# Reading a nanobody interface through its mutations

The target is an ATP synthase F1 complex delta/epsilon subunit N-terminal domain-containing protein from a Patescibacteria bacterium.

Target sequence: MCKSIEDYFSFDMSDVKKQNIMLVIRKREKVLFDGEVKSFTSSNARGTFDVLYEHANFISIINKNCVIRKLDGGVSEIKIEEGIVRVHENKVTVYLGIMG

Starting nanobody, numbered sequentially along the chain: QVQLQESGGGLVQAGGSLRLSCAASGNTDRILVMGWYRQAPGKERELVASIASRGSTNYADSVKGRFTISRDNAKNTVYLQMNSLKPEDTAVYYCAAGSYVDYGAPNENADLYDYWGQGTQVTVSS

Here is the predicted structure of the unmutated complex.
Amino acid sequence: MCKSIEDYFSFDMSDVKKQNIMLVIRKREKVLFDGEVKSFTSSNARGTFDVLYEHANFISIINKNCVIRKLDGGVSEIKIEEGIVRVHENKVTVYLGIMG
Amino acid sequence: QVQLQESGGGLVQAGGSLRLSCAASGNTDRILVMGWYRQAPGKERELVASIASRGSTNYADSVKGRFTISRDNAKNTVYLQMNSLKPEDTAVYYCAAGSYVDYGAPNENADLYDYWGQGTQVTVSS
């Protein structure tokens, strides 16, 4: 019995689709965002930075805004005063309002 | 930190028009979206229209083609022009503003709006 064309598509699509990060944005007891995204952008004392798939782990104080590029190409934005980001193994967790 | 003041409500006959205004004051550079919600007695608040800082607008299906939201950036003021009013438009109308916006979505979740006005009554008589 021959393999179908569907097996070929499944193999290719599986290999290509794992280039997303998981983003959670919290403010006190609220979750403002929770889902897979293409990128997260914010700024710190050194300037603007982007987090994409396979970004190095780090923790930073962030300011100004958060910009989220969603899987469908849509964009969300949050204006912030100060927050904390933790990047660990393709998971990005953002804490807003902790300091004030 | 942001105050919203609505004006322009009142009593109008069906088929008439009203224009609501919402002036924002205080720390307004944090505002990314403004909108109008309404609440009729015994009902939940519902989004009527919203306008993002980049200019995109969204409308409830029930008001499309009749209502227009606009913004005067120099005055930090948002307007709701309401034409062809119907009795079912009767409600308290609230201005809302928020610092979180999804530019690709209607921004219907009221929890995303941090600041709310006191409300202005609109009554449409038959």

All structures and all effects of sequence changes here are inferred from computer predictions, not measured.

## Trial 1

Problem: What does L32H, in the binder's CDR1, do to the starting design?

Solution: Computed binding goes down sharply. Binder L32 rests against target E77, I78 and K79, where a leucine can cover the nonpolar parts of a strand. Histidine is flatter and more polar, which may suit this patch poorly. The variant has no reliable pose, so its contacts cannot be read.

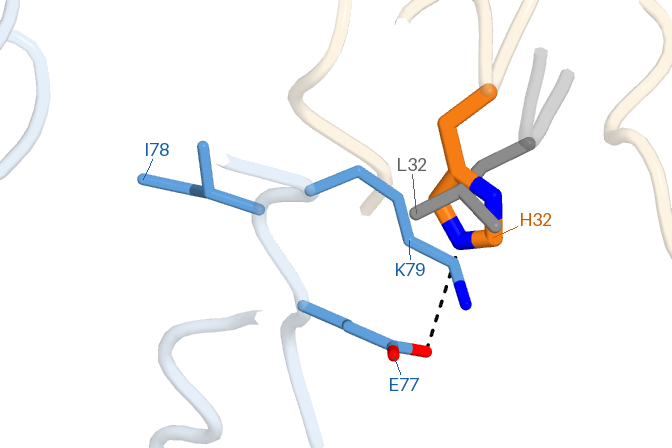
Binder L32H near target E77, I78 and K79, with the old side chain gray, the new one orange and target residues blue. Each close-up shows one of several predicted models, with close polar atoms joined by dashes; the text goes by what most predictions agree on, which may be fewer bonds.

## Trial 2

Problem: How does the starting design respond to Y103R in CDR3?

Solution: Computed binding goes down. The tyrosine lies against target V75 and E77 and hydrogen-bonds to E77. Arginine keeps the backbone hydrogen bond with V75, but instead touches target G74 and forms a salt bridge with D72, close to the like charge of K70. The new bridge apparently cannot make up for the ring's contacts and the possible repulsion.

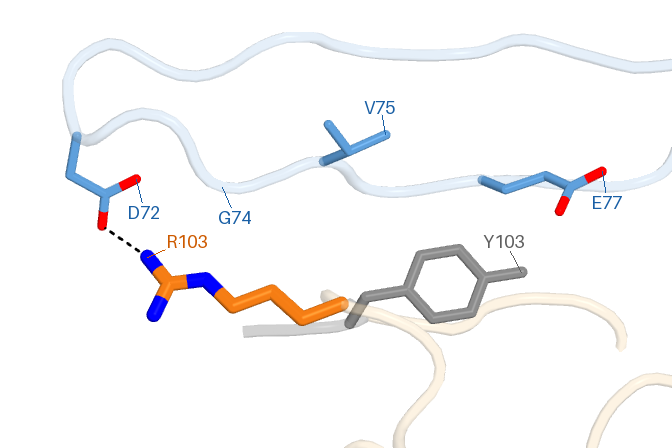
Binder Y103R with target D72, G74, V75 and E77.

## Trial 3

Problem: What happens with Y103L at the same position?

Solution: The result is a large drop in computed binding, with no dependable pose. Leucine is hydrophobic, but lacks both the broad ring and the hydroxyl of tyrosine. Nonpolar bulk alone seems insufficient beside target V75 and E77.

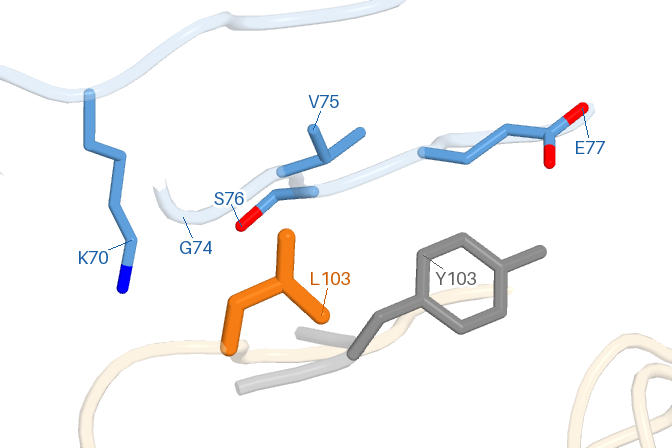
Binder Y103L, overlaid on the earlier pose, with target K70, G74, V75, S76 and E77.

## Trial 4

Problem: What follows from combining R30K in CDR1 with R54G in CDR2?

Solution: Computed binding goes up, and both mutations enter the running best. Binder R30 has a salt bridge with target E81, whereas the lysine leans against target K79. Binder R54 only grazes target E77, and glycine makes no lasting contact. Neither mutation can take the credit alone, but the E81 bridge appears dispensable.

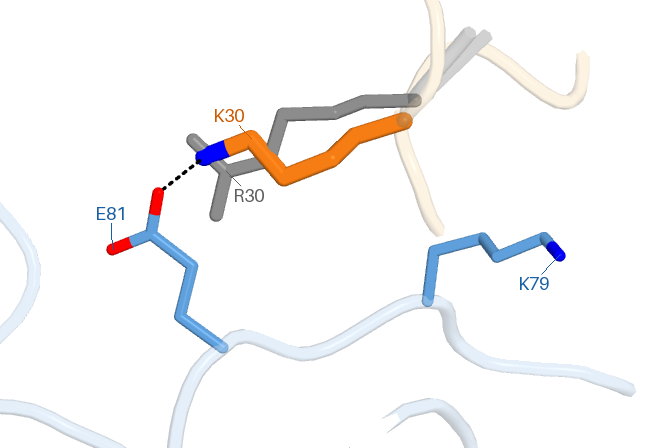
Binder R30K with target K79 and E81.

## Trial 5

Problem: How does the running best fare with L32V in CDR1 and D102W in CDR3?

Solution: Computed binding falls steeply, and the complex cannot be placed with confidence. Valine shortens the binder side chain that covers target E77 to K79. Tryptophan replaces the aspartate's salt bridge to target K70 with a bulky, neutral ring. Either change could be responsible.

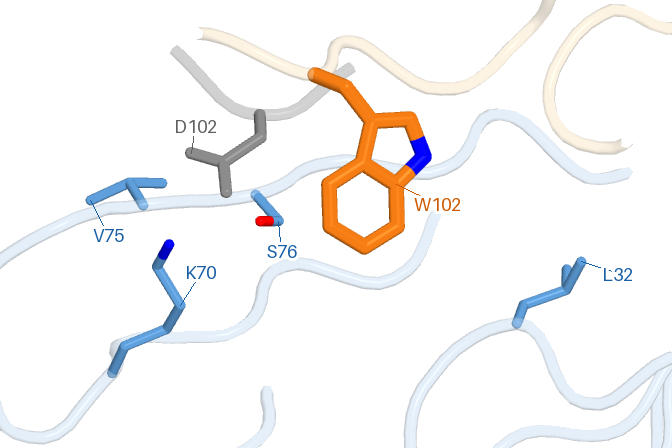
Binder D102W, overlaid on the earlier pose, with target L32, K70, V75 and S76.

## Trial 6

Problem: What is the effect of S99E together with Y103R, both in CDR3?

Solution: Down goes computed binding, by a wide margin. Binder E99 keeps the serine's backbone hydrogen bond with target K79 and gains a salt bridge to K27, but no longer nestles against K79. Binder R103 retains the tyrosine's backbone bond to V75 and contact with V75 and E77, now forming a salt bridge with E77.

These contacts look favorable and do not explain so large a loss. Added salt bridges are no guarantee of a better prediction.

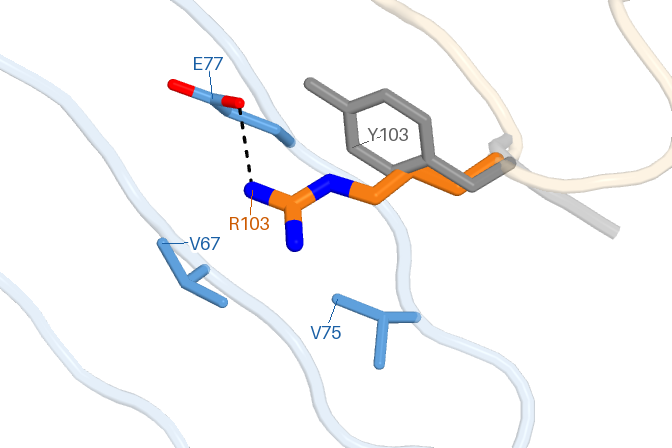
Binder Y103R with target V67, V75 and E77.

## Trial 7

Problem: What do the CDR3 mutations S99R and Y103Q do together?

Solution: They send computed binding far down, leaving no trustworthy pose. Arginine puts a long, positive side chain where the small serine meets target K79, with K27 nearby. Glutamine can hydrogen-bond, but has no ring to lay over target V75 and E77. Both are plausible costs, and this trial cannot separate them.

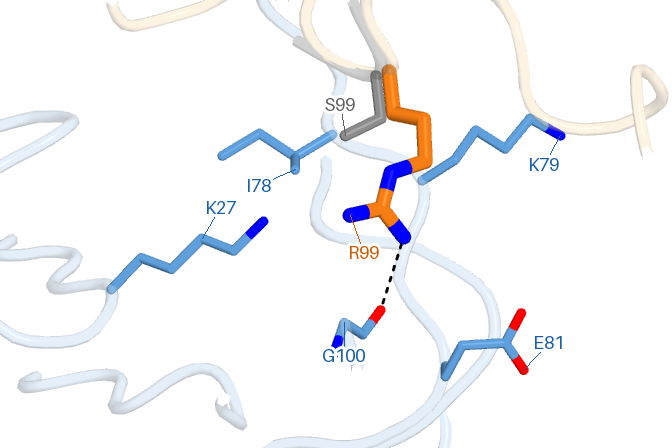
Binder S99R with target K27, I78, K79, E81 and G100.

## Trial 8

Problem: What if L32V in CDR1 is paired with V101F in CDR3?

Solution: Computed binding goes down a long way, and the pose is uncertain. Binder V101 touches target E77 and shares a backbone hydrogen bond with it, while binder L32 also touches E77. Shrinking one side chain and enlarging the other may spoil their joint fit. L32V has only appeared with a partner, so its own effect is unknown.

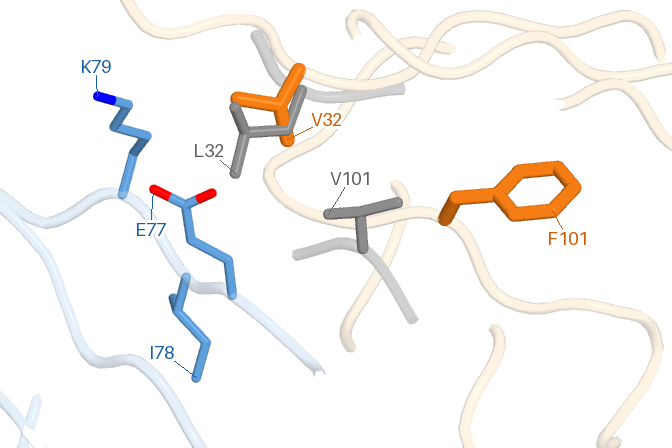
Binder V101F and L32V, overlaid on the earlier pose, with target E77, I78 and K79.

## Trial 9

Problem: How does D102N, alone in CDR3, affect the running best?

Solution: There is a large fall in computed binding, and no convincing pose emerges. Asparagine is nearly the same size as aspartate, but is neutral and cannot form the salt bridge with target K70. So close a substitution points to the charge as the important feature.

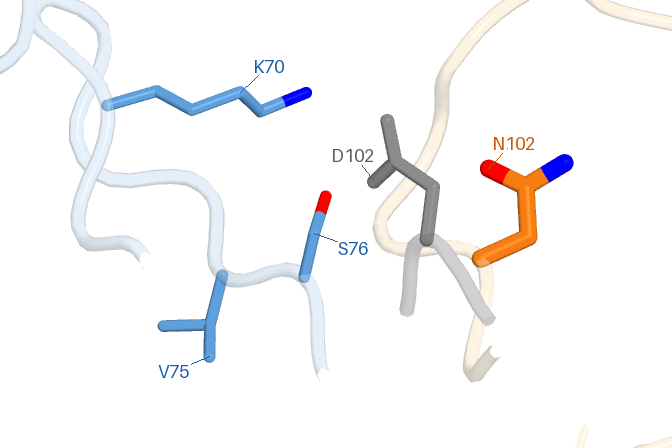
Binder D102N, overlaid on the earlier pose, with target K70, V75 and S76.

## Trial 10

Problem: What does G54D do in the binder's CDR2?

Solution: Computed binding goes up, so D54 joins the running best. Neither glycine nor aspartate holds a steady contact with the target, and the contacts therefore do not explain the gain. An effect on loop shape, or a distant attraction to the site's lysines, is possible but unproven.

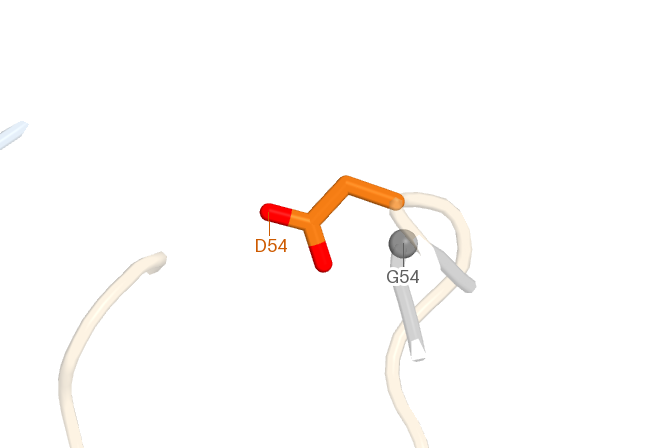
Binder G54D, with no target residue close enough to be drawn.

## Trial 11

Problem: With D54 in place, what is the effect of D102N?

Solution: Computed binding again drops sharply. In the running best, binder D102 forms a salt bridge with target K70 and a hydrogen bond with S76. Asparagine keeps no stable target contact, the pose shifts, and binder L32 loses touch with target I78. This suggests that the acid helps hold the wider interface in position.

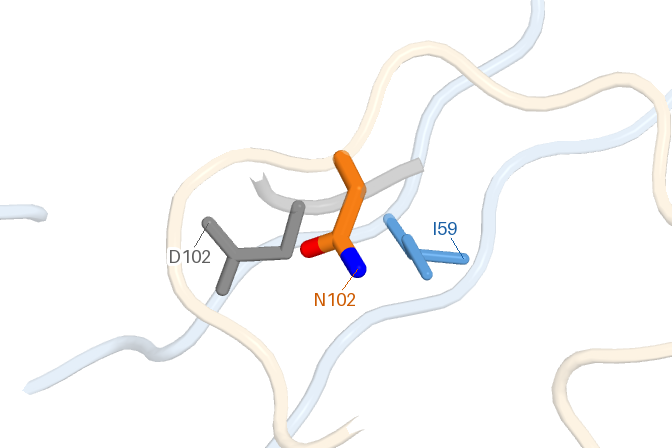
Binder D102N near target I59, with the old binder overlaid on the new pose.

## Trial 12

Problem: How does the running best respond to D102L?

Solution: Computed binding goes far down, without a reliable pose. Leucine branches much as aspartate does, but offers neither a charge for target K70 nor a side-chain hydrogen bond for S76. Shape alone seems not to satisfy this polar spot.

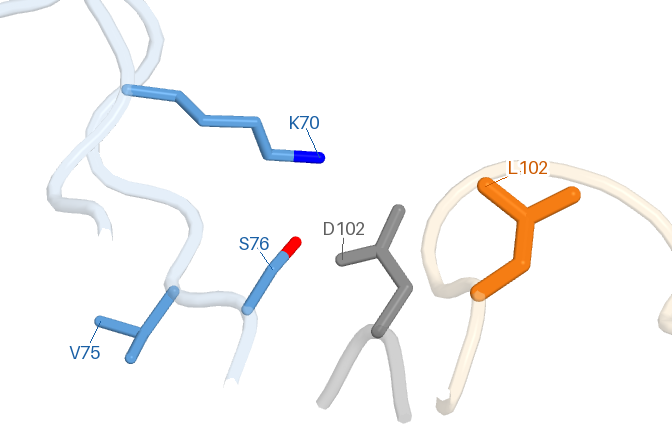
Binder D102L, overlaid on the earlier pose, with target K70, V75 and S76.

## Trial 13

Problem: What comes of L32Y in CDR1 plus Y100R in CDR3?

Solution: The pair brings computed binding down steeply and leaves the pose unresolved. Binder L32 and Y100 both touch target I78, with Y100 also against S76. A larger ring at position 32 may crowd the strand, and a charge at position 100 may sit badly beside isoleucine. Their separate effects are unknown.

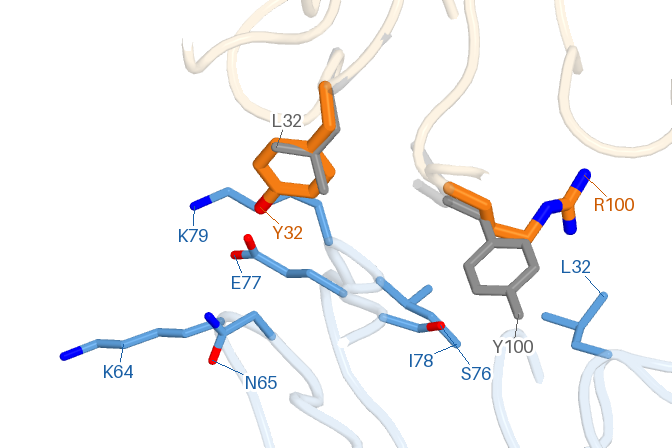
Binder Y100R and L32Y, overlaid on the earlier pose, with target L32, K64, N65, S76, E77, I78 and K79.

## Trial 14

Problem: What happens with D102E in CDR3?

Solution: Computed binding stays about level, and the running best keeps D102. Glutamate preserves the salt bridge with target K70 but loses the hydrogen bond to S76. Set beside asparagine and leucine, this suggests that negative charge matters more than exact length or the S76 bond.

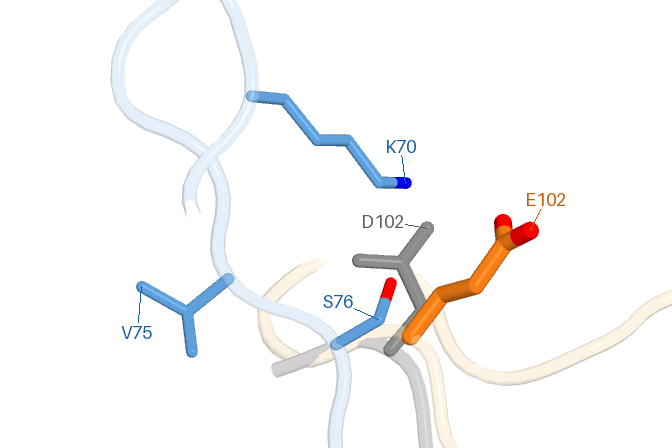
Binder D102E with target K70, V75 and S76.

## Trial 15

Problem: What does K30N do in the binder's CDR1?

Solution: Computed binding goes up, and N30 is carried into the running best. Like the lysine, asparagine rests against target K79, but without setting one positive charge beside another. Elsewhere, binder S99 gains close contact with K79 and a further hydrogen bond to its backbone, while binder L112 meets target L32. Removing the charge may let the surfaces settle closer together.

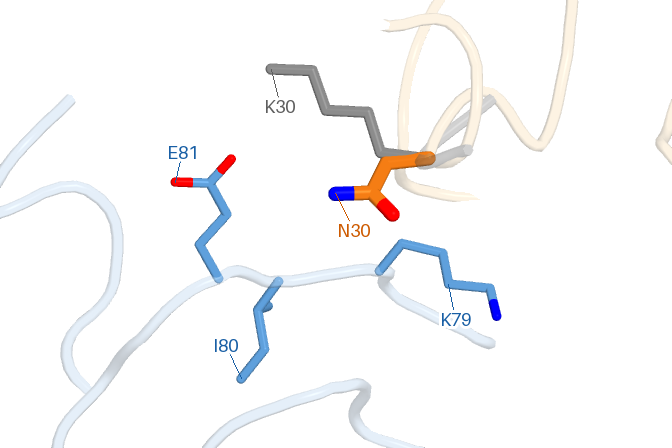
Binder K30N with target K79, I80 and E81.

## Trial 16

Problem: How do N30Y in CDR1 and D102E in CDR3 fare together?

Solution: Computed binding is essentially unchanged, so neither is kept. Binder Y30 extends its contact from target K79 to I80, E81 and M99. Binder E102 lies against target K70 and keeps that salt bridge, but loses the S76 hydrogen bond. Since D102E made little difference earlier, the tyrosine's broader contact probably adds little too.

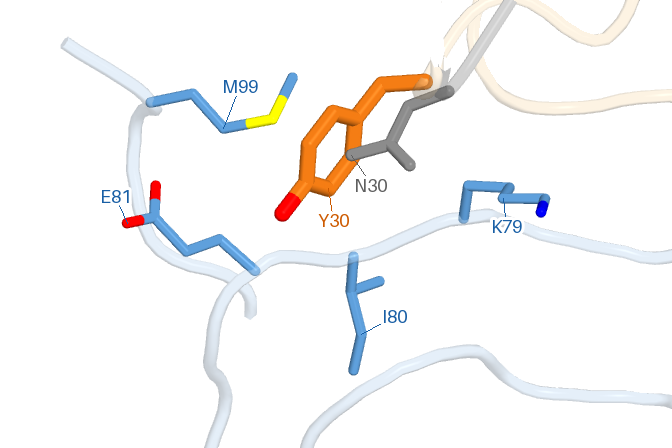
Binder N30Y with target K79, I80, E81 and M99.

## Trial 17

Problem: What is the effect of Y100I and V101Y, neighbors in CDR3?

Solution: Computed binding goes down. Isoleucine touches target L32 and I78, as binder Y100 does in the running best. Binder Y101 keeps the backbone bond with target E77 but loses the valine's close fit against it.

Binder N27 gains a hydrogen bond to target E81, but S99 loses its extra bond to the K79 backbone and L112 leaves target L32. The pair may loosen the fit, though neither mutation is isolated.

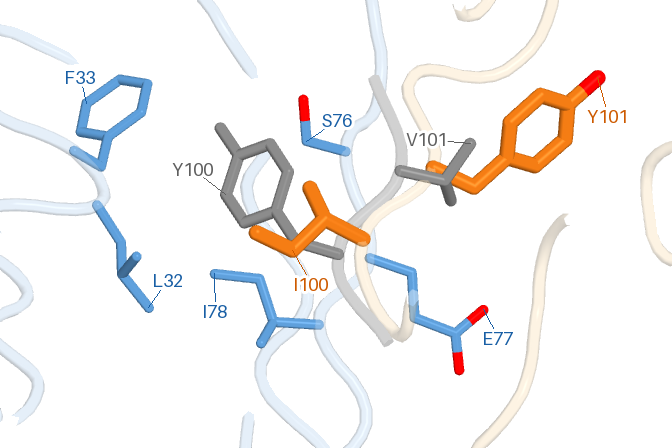
Binder Y100I and V101Y with target L32, F33, S76, E77 and I78.

## Trial 18

Problem: What does D114Q do near the end of CDR3?

Solution: It brings computed binding down. Binder D114 forms a salt bridge with target K27, whereas neutral glutamine finds no lasting contact. Binder S99 also loses its close fit and extra hydrogen bond at target K79, and D102 loses its bond to S76. The bridge may help steady the whole loop.

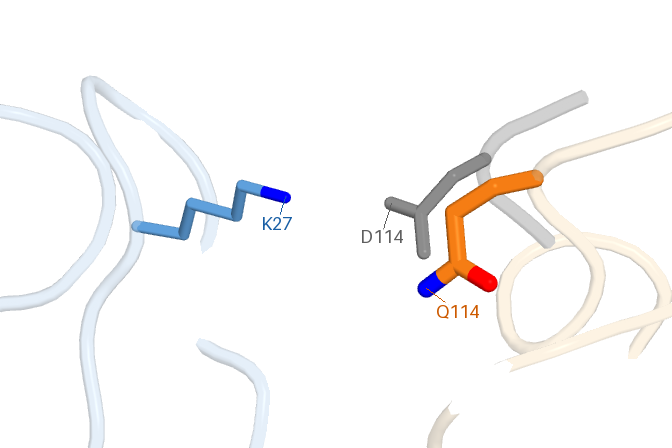
Binder D114Q with target K27.

## What the predictions favor

The best design overall comes from trial 15. It differs from the start by R30N and R54D, and its computed binding is far higher, with a confidently predicted interface.

Final nanobody: QVQLQESGGGLVQAGGSLRLSCAASGNTDNILVMGWYRQAPGKERELVASIASDGSTNYADSVKGRFTISRDNAKNTVYLQMNSLKPEDTAVYYCAAGSYVDYGAPNENADLYDYWGQGTQVTVSS

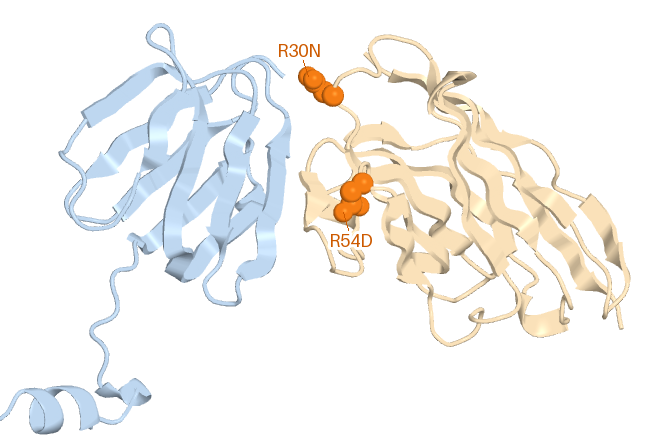
The final complex, with the target pale blue, the binder pale orange and side chains that differ from the start as orange spheres.

The predictions favor a CDR3 that runs along the target's strand, with backbone hydrogen bonds from binder S99, V101 and Y103 to target K79, E77 and V75. Tyrosine at 103 outperforms both arginine and leucine, and leucine at binder position 32, against target E77 and K79, outperforms histidine. Small S99, compact V101 and aromatic Y100, which covers target L32 and I78, are worth keeping, although they were only changed in pairs.

The predictions also favor acids facing the target's lysines: aspartate or glutamate at binder position 102 for K70, and aspartate at 114 for K27. Binder position 30, beside target K79, does best with a neutral residue, either asparagine or apparently tyrosine. Aspartate is preferred at binder position 54, for reasons the contacts leave open.

The changes to avoid are neutralizing binder positions 102 or 114, giving up binder L32 or Y103, and placing a positive charge at position 30. An extra salt bridge or broader contact does not by itself raise computed binding to this target.